Student: An arginine in a target loop has several residues of this nanobody gathered around it. The target is primosomal replication protein N from Betaproteobacteria, possibly just one domain of it.

Target: MSSTTLEANQLVIAGEVVQIAELRYTPAGIPLLSFTLQHISEKTEAGMQRRVECAVPVMAMGSIAEQHKHLKEGTRARAAGFLAKRSMKSTQLVLHITTLEII

Starting nanobody: QVQLQESGGGLVQAGGSLRLSCAASRSIDNVYMENWYRQPPGMQRELVATILYFGITDYADSVKGRFTISRDRARNTVYLQMNSLKPEDTGVYYCNALVWSSSGVALRQYWGQGTQVTVSS

Backbone model:
């Protein structure tokens, strides 16, 4: 019965909220909110300091989306969640968040 | 450029069934979800069924248990099976696809032209 499964799929990243899509709902009223989190940091890689910049697309669904339905561009936030494909055929990823902490 | 085209509407007696089809002119990359809306006479368009790209479906309370949304990816077609139809289900039915923009988080909408469903008592 037991099988070995790789279940690790967690990402925590902070950034500035840019480009918020219009809030949408499923027929039963489940809210969907998407936005881009613009990340900038300094990291040490192979003993060298480098700047890291990336734009992370984010999807919030359900209570987390309802909690943040008034989110504004320019907000600084820390998001945590899991990565999934943007669509069935896409090789691009989106962060499906389970928490969003305003910082 | 993608075009959506509905078919399968018509006149049906209460208690009957219809299957609506929504065919896309070509495969659509980056589809996040597909929807069926309806517009009853003299009323605003309302969302009745949704299917997300990972297969989860959701329905308005008024059609839950009677309507089923499904997808055939090989035919680029989404279906709405409508059973136990009531006069209140009369309206123009539209299919809709929400597609990620190529570079952002915006969901672009594609709409069909609509197909009439009339349920007589």
């Amino acid at each position: 019965m037991s099988s070995t499964t790789l279940e690790a799929n967690q990402l925590v990243i902070a950034g500035e909220v840019v480009q918020i899509a219009e809030l949408r709902y499923t027929p039963a009223g489940i809210p969907l909110l998407s936005f881009t989190l613009q990340h900038i940091s300094e990291k040490t890689e192979a003993g060298m300091q480098r700047r890291v910049e990336c734009a992370v697309p984010v999807m919030a669904m359900g209570s987390i989306a309802e909690q943040h339905k008034h989110l504004k561009e320019g907000t600084r936030a820390r998001a945590a969640g899991f990565l999934a494909k943007r669509s069935m055929k896409s090789t691009q990823l989106v962060l499906h968040i389970t928490t969003l902490e305003i910082i | 450029q993608v075009q959506l085209q509905e078919s399968g509407g018509g006149l049906v007696q209460a208690g009957g069934s219809l299957r609506l089809s929504c065919a896309a002119s070509r495969s659509i990359d980056n589809v996040y979800m597909e929807n069926w809306y309806r517009q009853p006479p003299g009323m605003q368009r309302e969302l009745v069924a949704t299917i997300l790209y990972f297969g989860i479906t959701d329905y308005a309370d008024s059609v839950k248990g009677r309507f089923t949304i499904s997808r055939d990816r090989a035919r680029n077609t989404v279906y709405l099976q409508m059973n136990s139809l009531k006069p209140e289900d009369t309206g123009v039915y539209y299919c809709n696809a929400l597609v990620w923009s190529s570079s952002g988080v915006a969901l672009r909408q594609y709409w069909g032209q609509g197909t009439q469903v009339t349920v007589s008592s």

Which arginine is it?

Tutor: The target's R86, numbering sequentially along each chain, without an antibody scheme. The complexes we discuss are models, and every binding outcome is a prediction drawn from them. Mutations are always in the binder, and the residues they contact are the target's.

Student: What does Y53→K/S101→L/G104→Y do? Y53 hydrogen-bonds to the K85 backbone and lies against R86, S87 and M88, while the backbones of S101 and G104 bond to R86.

Tutor: It underperforms the start badly in silico. The model cannot place the binder reliably, perhaps because so much of its hold around R86 changes at once.

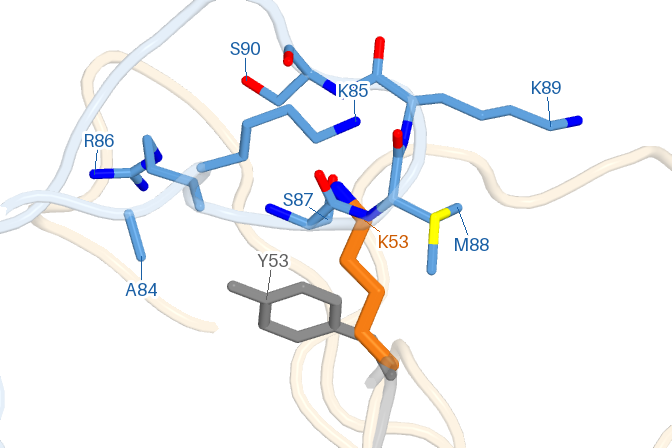
Y53→K laid onto the earlier pose by target residues A84 to S90, with the old side chain gray, the new one orange and the target blue. Only one of the repeated predictions is pictured each time, with dashes for its possible hydrogen bonds; only those that persist from model to model count as bonds in the text.

Student: And N30→D in CDR1, where the asparagine only grazes S87 and S90?

Tutor: That is predicted to improve binding and becomes the running best. D30 hydrogen-bonds to S87, including through backbone. A carboxylate is a good acceptor and probably suits this serine-rich, positively charged loop.

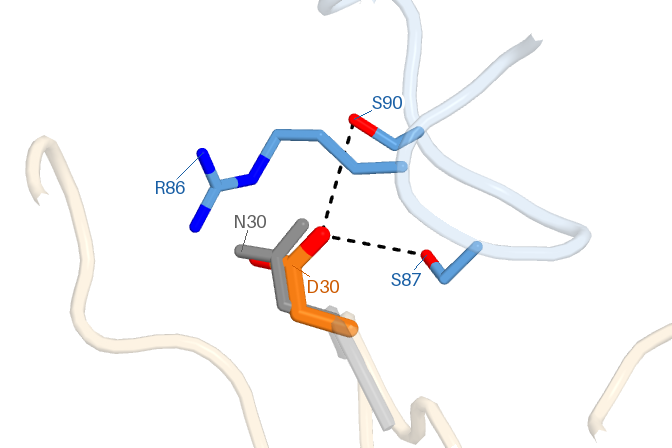
N30→D beside the target's R86, S87 and S90.

Student: Next is D58→W/L98→M/W100→D. D58 hydrogen-bonds to T26 and the A28 backbone, across P27. L98 rests on R24. W100 covers S34, M59 and R86 and bonds to the R86 backbone.

Tutor: By the score it is far inferior to the running best, and no dependable pose emerges. Losing both a fitted polar group and a broad ring is a plausible cause, though the mutations cannot be separated.

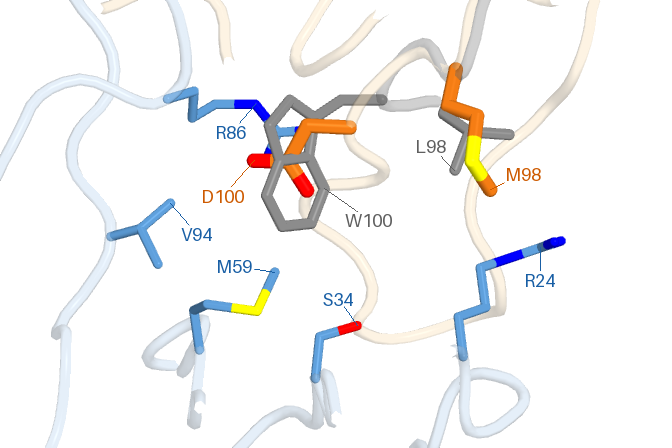
W100→D and L98→M laid onto the earlier pose, near the target's R24, S34, M59 and R86.

Student: What about T50→D/L98→R? T50 sits against P27, and L98 against R24.

Tutor: The model finds this much less likely to bind and settles on no clear arrangement. A charge against proline, or arginine facing arginine, could each be costly.

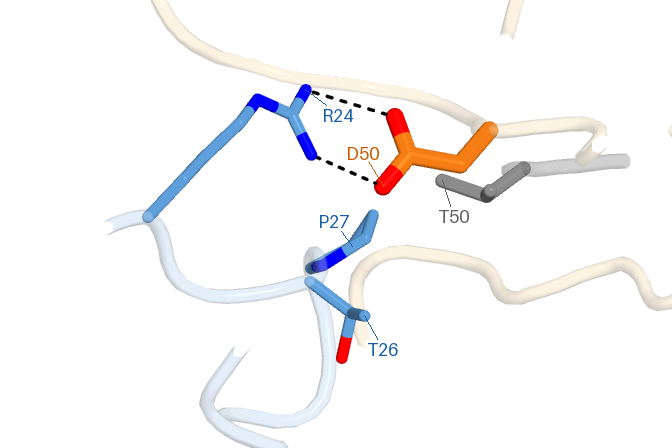
T50→D with the target's R24, T26 and P27.

Student: Take Y32→G/Y53→V/L107→Y. Y32 leans on M59, Y53 lines the loop from K85 to M88, and L107 brushes R24.

Tutor: It is predicted to impair binding severely. The pose is too uncertain to read, but stripping away both tyrosine rings presumably removes much contact surface.

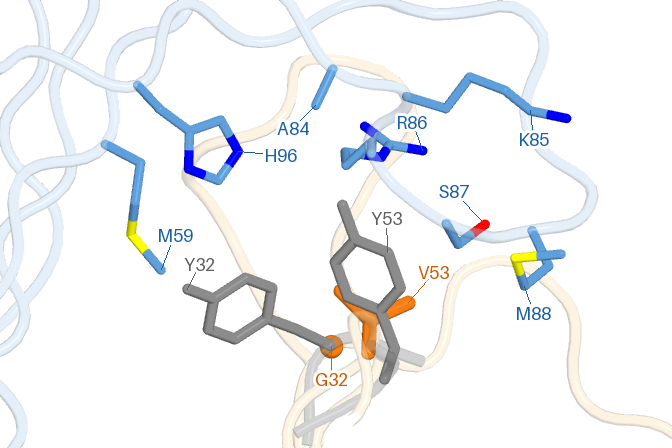
Y53→V and Y32→G near the target's M59, H96 and A84 to M88.

Student: How does G104→A fare alone? That is the CDR3 glycine whose backbone bonds to R86.

Tutor: It underperforms the running best in silico. A104 only skims Q19 and R86, and the binder's V105 loses its backbone bond to S34. Even a methyl seems to disturb this turn.

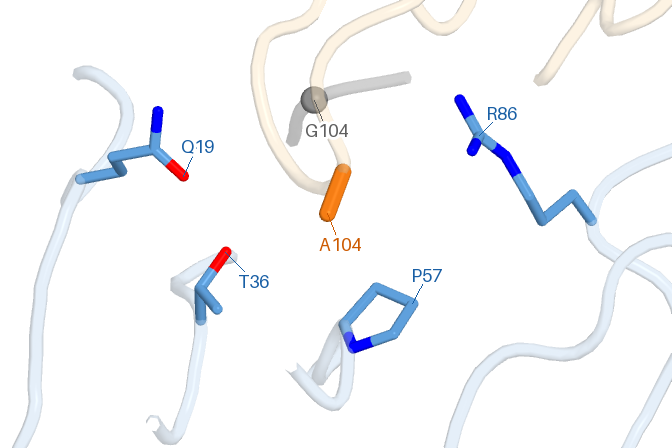
G104→A among the target's Q19, T36, P57 and R86.

Student: And L52→W/D58→Y, in CDR2? L52 touches M61, and D58 holds T26 to A28.

Tutor: Far inferior by the score, with no trustworthy placement. The large rings may crowd this surface, and the aspartate's acceptor group is gone too.

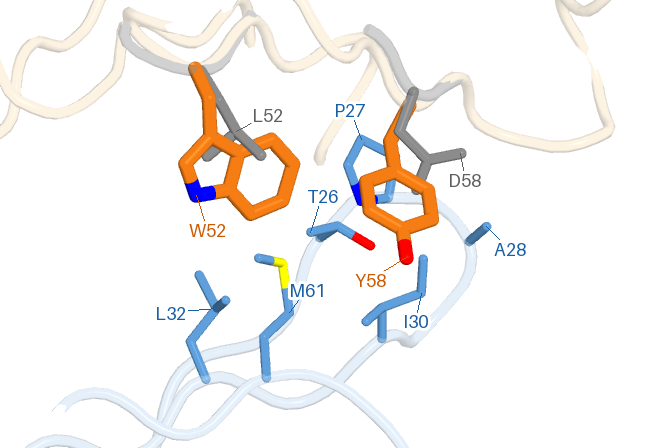
D58→Y and L52→W laid onto the earlier pose, by the target's T26 to A28, I30, L32 and M61.

Student: What if G104→W replaces that R86-bonded glycine?

Tutor: The variant is less likely to bind, by the model. W104 lies against P57 and R86, and the binder gains contacts with H96 and a D30 salt bridge to R86. But its W100 loses the bond to the R86 backbone, and its V105 the bond to S34. As with alanine, a side chain here appears to upset the loop's fit.

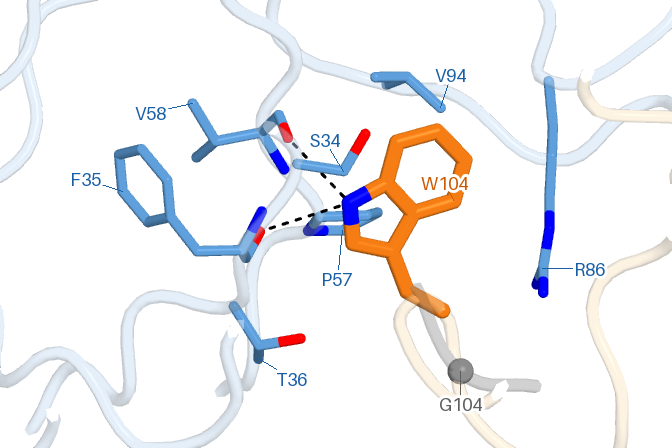
G104→W near the target's S34 to T36, P57 and R86.

Student: Now L52→A/L98→S/L107→V. These leucines meet M61, R24 and, faintly, R24 again.

Tutor: Together they are predicted to impair binding. V107 does settle against R24, but A52 and S98 make no lasting contact, and the binder's V105 again loses its bond to S34. The shorter side chains probably leave gaps.

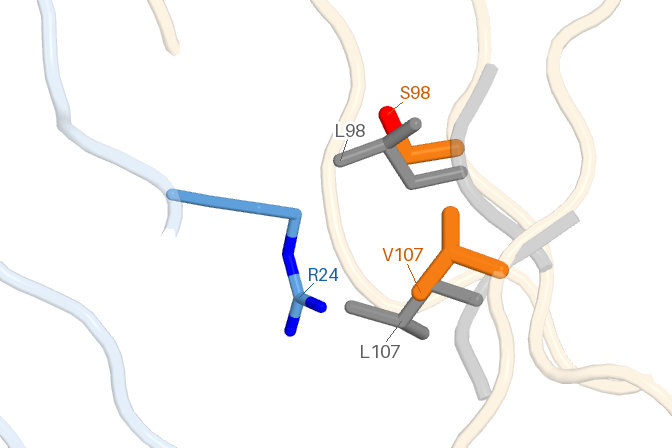
L107→V and L98→S around the target's R24.

Student: What about just L98→I, at the leucine resting on R24?

Tutor: It outperforms in silico, so the running best now carries D30 and I98. I98 still touches R24, and the differences lie elsewhere. The binder's Y32 bonds to S34, its M33 moves from the target's L32 to R24, and its L52 reaches L32, while contacts with K89 and M88 are lost. The branched side chain may reseat its neighbors.

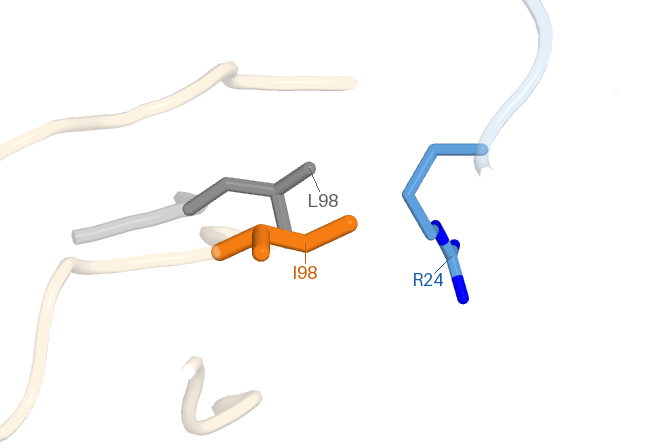
L98→I next to the target's R24.

Student: Then Y32→F? That tyrosine now lies against the target's L32 and M59 and bonds to S34.

Tutor: It is inferior by the score. F32 keeps only M59, and the binder's M33 leaves R24. The hydroxyl likely helps to position the ring.

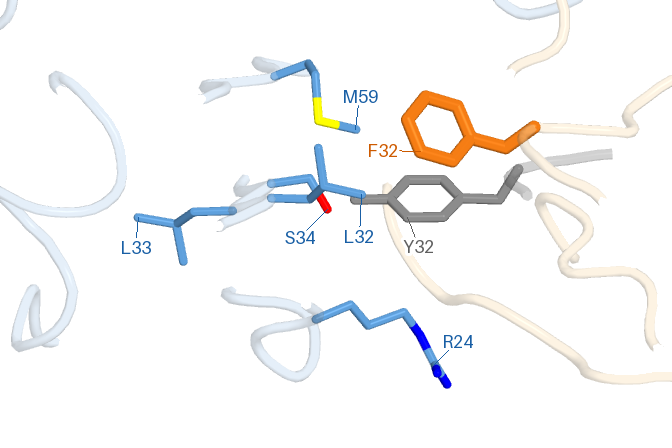
Y32→F with the target's L32, S34 and M59.

Student: And Y32→R, against the same L32, M59 and S34?

Tutor: That also underperforms in silico. R32 bonds to S34 but gives up the nonpolar contacts. Tyrosine seems preferred because it offers both a ring and a polar tip.

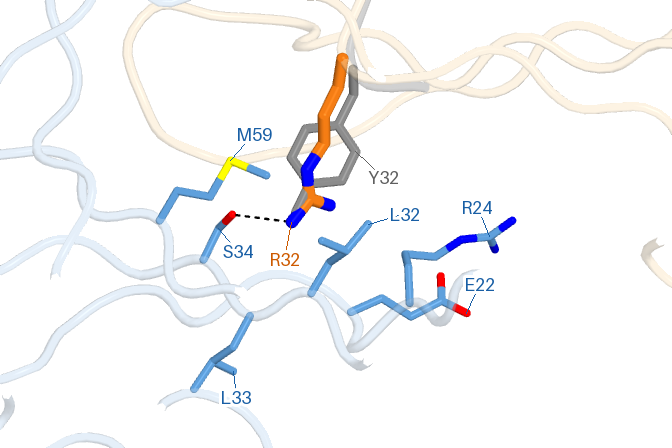
Y32→R with the target's R24, L32, S34 and M59.

Student: Consider I56→F/Q109→D. I56 has no persistent partner, and Q109 just reaches R24.

Tutor: The pair is more likely to bind, by the model, and both join the running best. F56 covers I30 and M61, while D109 forms a salt bridge with R24. A ring suits that greasy patch and an acid suits the arginine, though their shares of the gain are unknown.

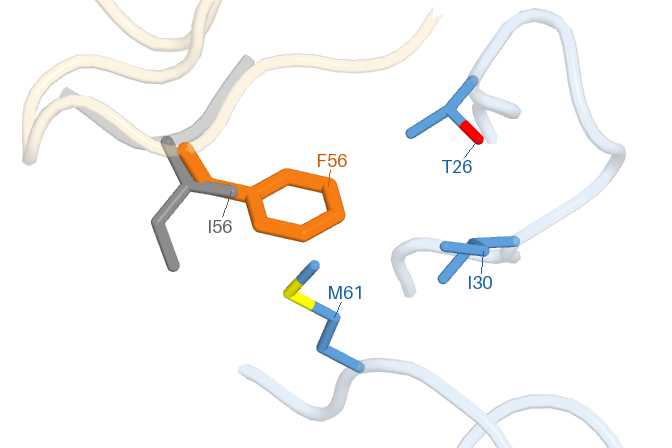
I56→F by the target's T26, I30 and M61.

Student: What does L107→S do? The leucine currently sits against A21.

Tutor: By the score it is about level, so it is not kept. S107 makes only glancing contact with A21 and R24. The binder's D30 gains a salt bridge to R86 while its Y32 loses the bond to S34, and such trades may cancel.

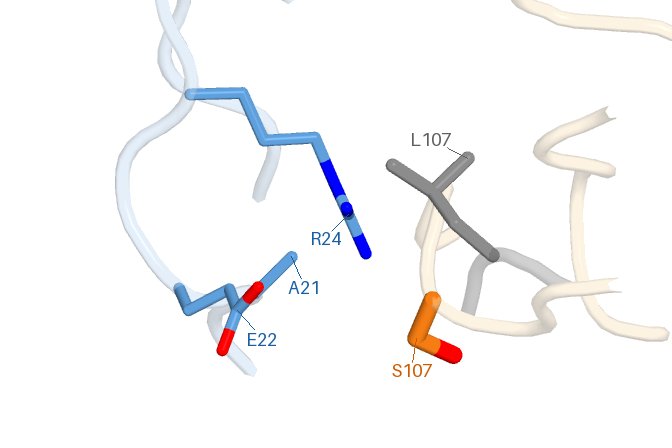
L107→S near the target's A21, E22 and R24.

Student: How about Y59→P/S103→T? Y59 grazes P27 and A28, and S103 grazes Q19.

Tutor: They are predicted to impair binding sharply. P59 still brushes P27, T103 has no stable partner, and the binder's bonds from D29 to S87 and Y32 to S34 disappear. The contacts hardly explain so large a drop, though proline might distort the backbone beside the binder's D58.

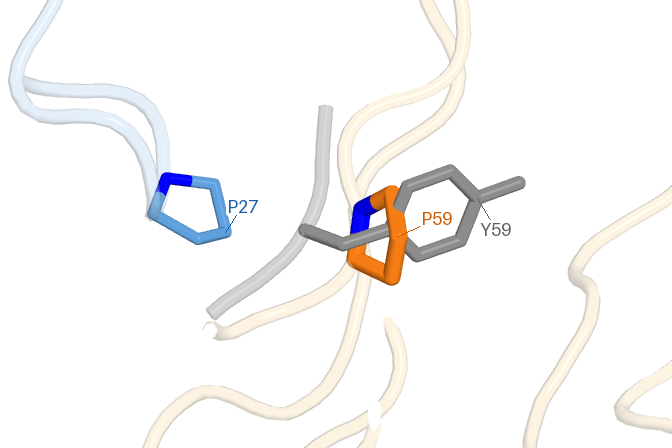
Y59→P beside the target's P27.

Student: And D58→G alone, at the aspartate bonded to T26 and A28?

Tutor: It underperforms heavily in silico. G58 loses those hydrogen bonds and retains only a faint touch on P27. With the mutation isolated, this is good reason to think the aspartate anchors that turn of the target.

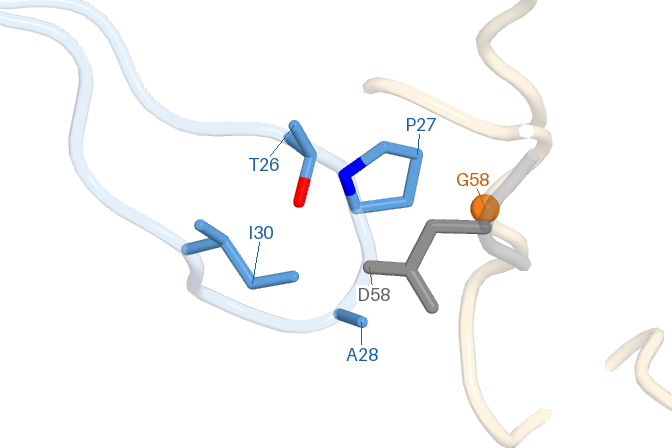
D58→G with the target's T26, P27, A28 and I30.

Student: What of D58→V/W100→H/G104→L? D58 grips that same turn, W100 lies on S34 and R86, and both W100 and G104 hydrogen-bond to R86.

Tutor: It is far less likely to bind, by the model. V58 covers T26 to A28 without hydrogen bonds, H100 keeps R86 but loses S34, and L104 only skims R86 and Q92. Nonpolar bulk apparently cannot replace the aspartate, although any of these mutations could contribute.

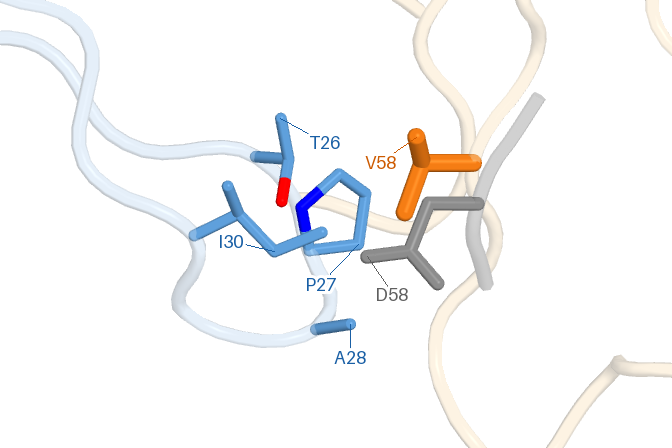
D58→V with the target's T26, P27, A28 and I30.

Student: And V99→A/S102→G/L107→S? Neither V99 nor S102 touches the target consistently, and L107 rests on A21.

Tutor: This is superior by the score and becomes the running best. A99 stays out of contact, G102 brushes R86 and Q92, and S107 hydrogen-bonds to R24. The binder's W100 gains M59 and its V105 gains A21, though its Y32 loses L32 and S34. Since L107→S alone changed little, the smaller residues may together let CDR3 settle differently.

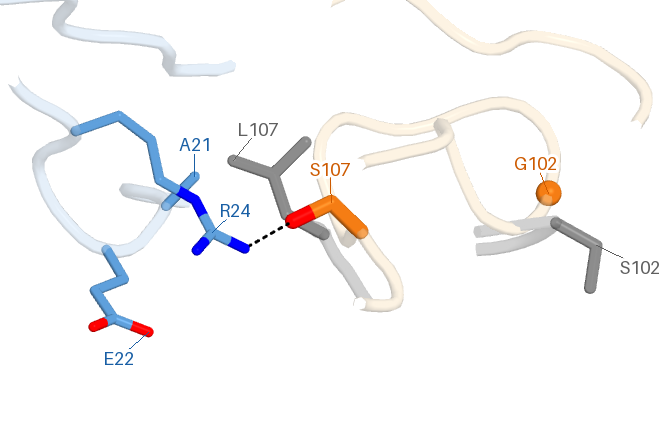
L107→S and S102→G, with the target's A21, E22 and R24.

Student: Which design comes out best overall?

Tutor: That last one, carrying N30→D/I56→F/L98→I/V99→A/S102→G/L107→S/Q109→D. It is far superior to the start by the score, and its interface is modeled with confidence.

Final nanobody: QVQLQESGGGLVQAGGSLRLSCAASRSIDDVYMENWYRQPPGMQRELVATILYFGFTDYADSVKGRFTISRDRARNTVYLQMNSLKPEDTGVYYCNAIAWSGSGVASRDYWGQGTQVTVSS

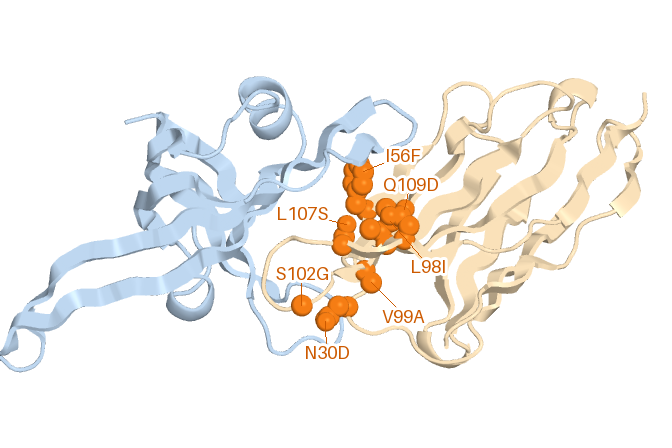
The whole final complex, with the target pale blue, the binder pale orange and the side chains that differ from the start as orange spheres.

Student: So what does this target want from a binder?

Tutor: The predictions favor an aspartate at binder position 58, hydrogen-bonded to the target's T26 and A28. Around the target's R86 loop they favor an aspartate at 30 and a glycine at 104, with Y53 and W100 as aromatic cover, though those two were changed only alongside other mutations.

Facing the target's R24, they favor isoleucine at 98, with an acid at 109 and serine at 107 as polar partners. The nonpolar patch of L32, I30, M59 and M61 is met by the binder's Y32, L52 and F56, and tyrosine is preferred at 32 even though its bond to S34 does not persist. The binder's V105 fits among Q19, A21, F35 and P57.

They disfavor removing the aspartate at 58, adding a side chain at 104, and swapping the tyrosine at 32 for phenylalanine or arginine. Proline at 59, arginine at 98 and shortened side chains at 52 and 98 are suspect too, although each appeared only in combination.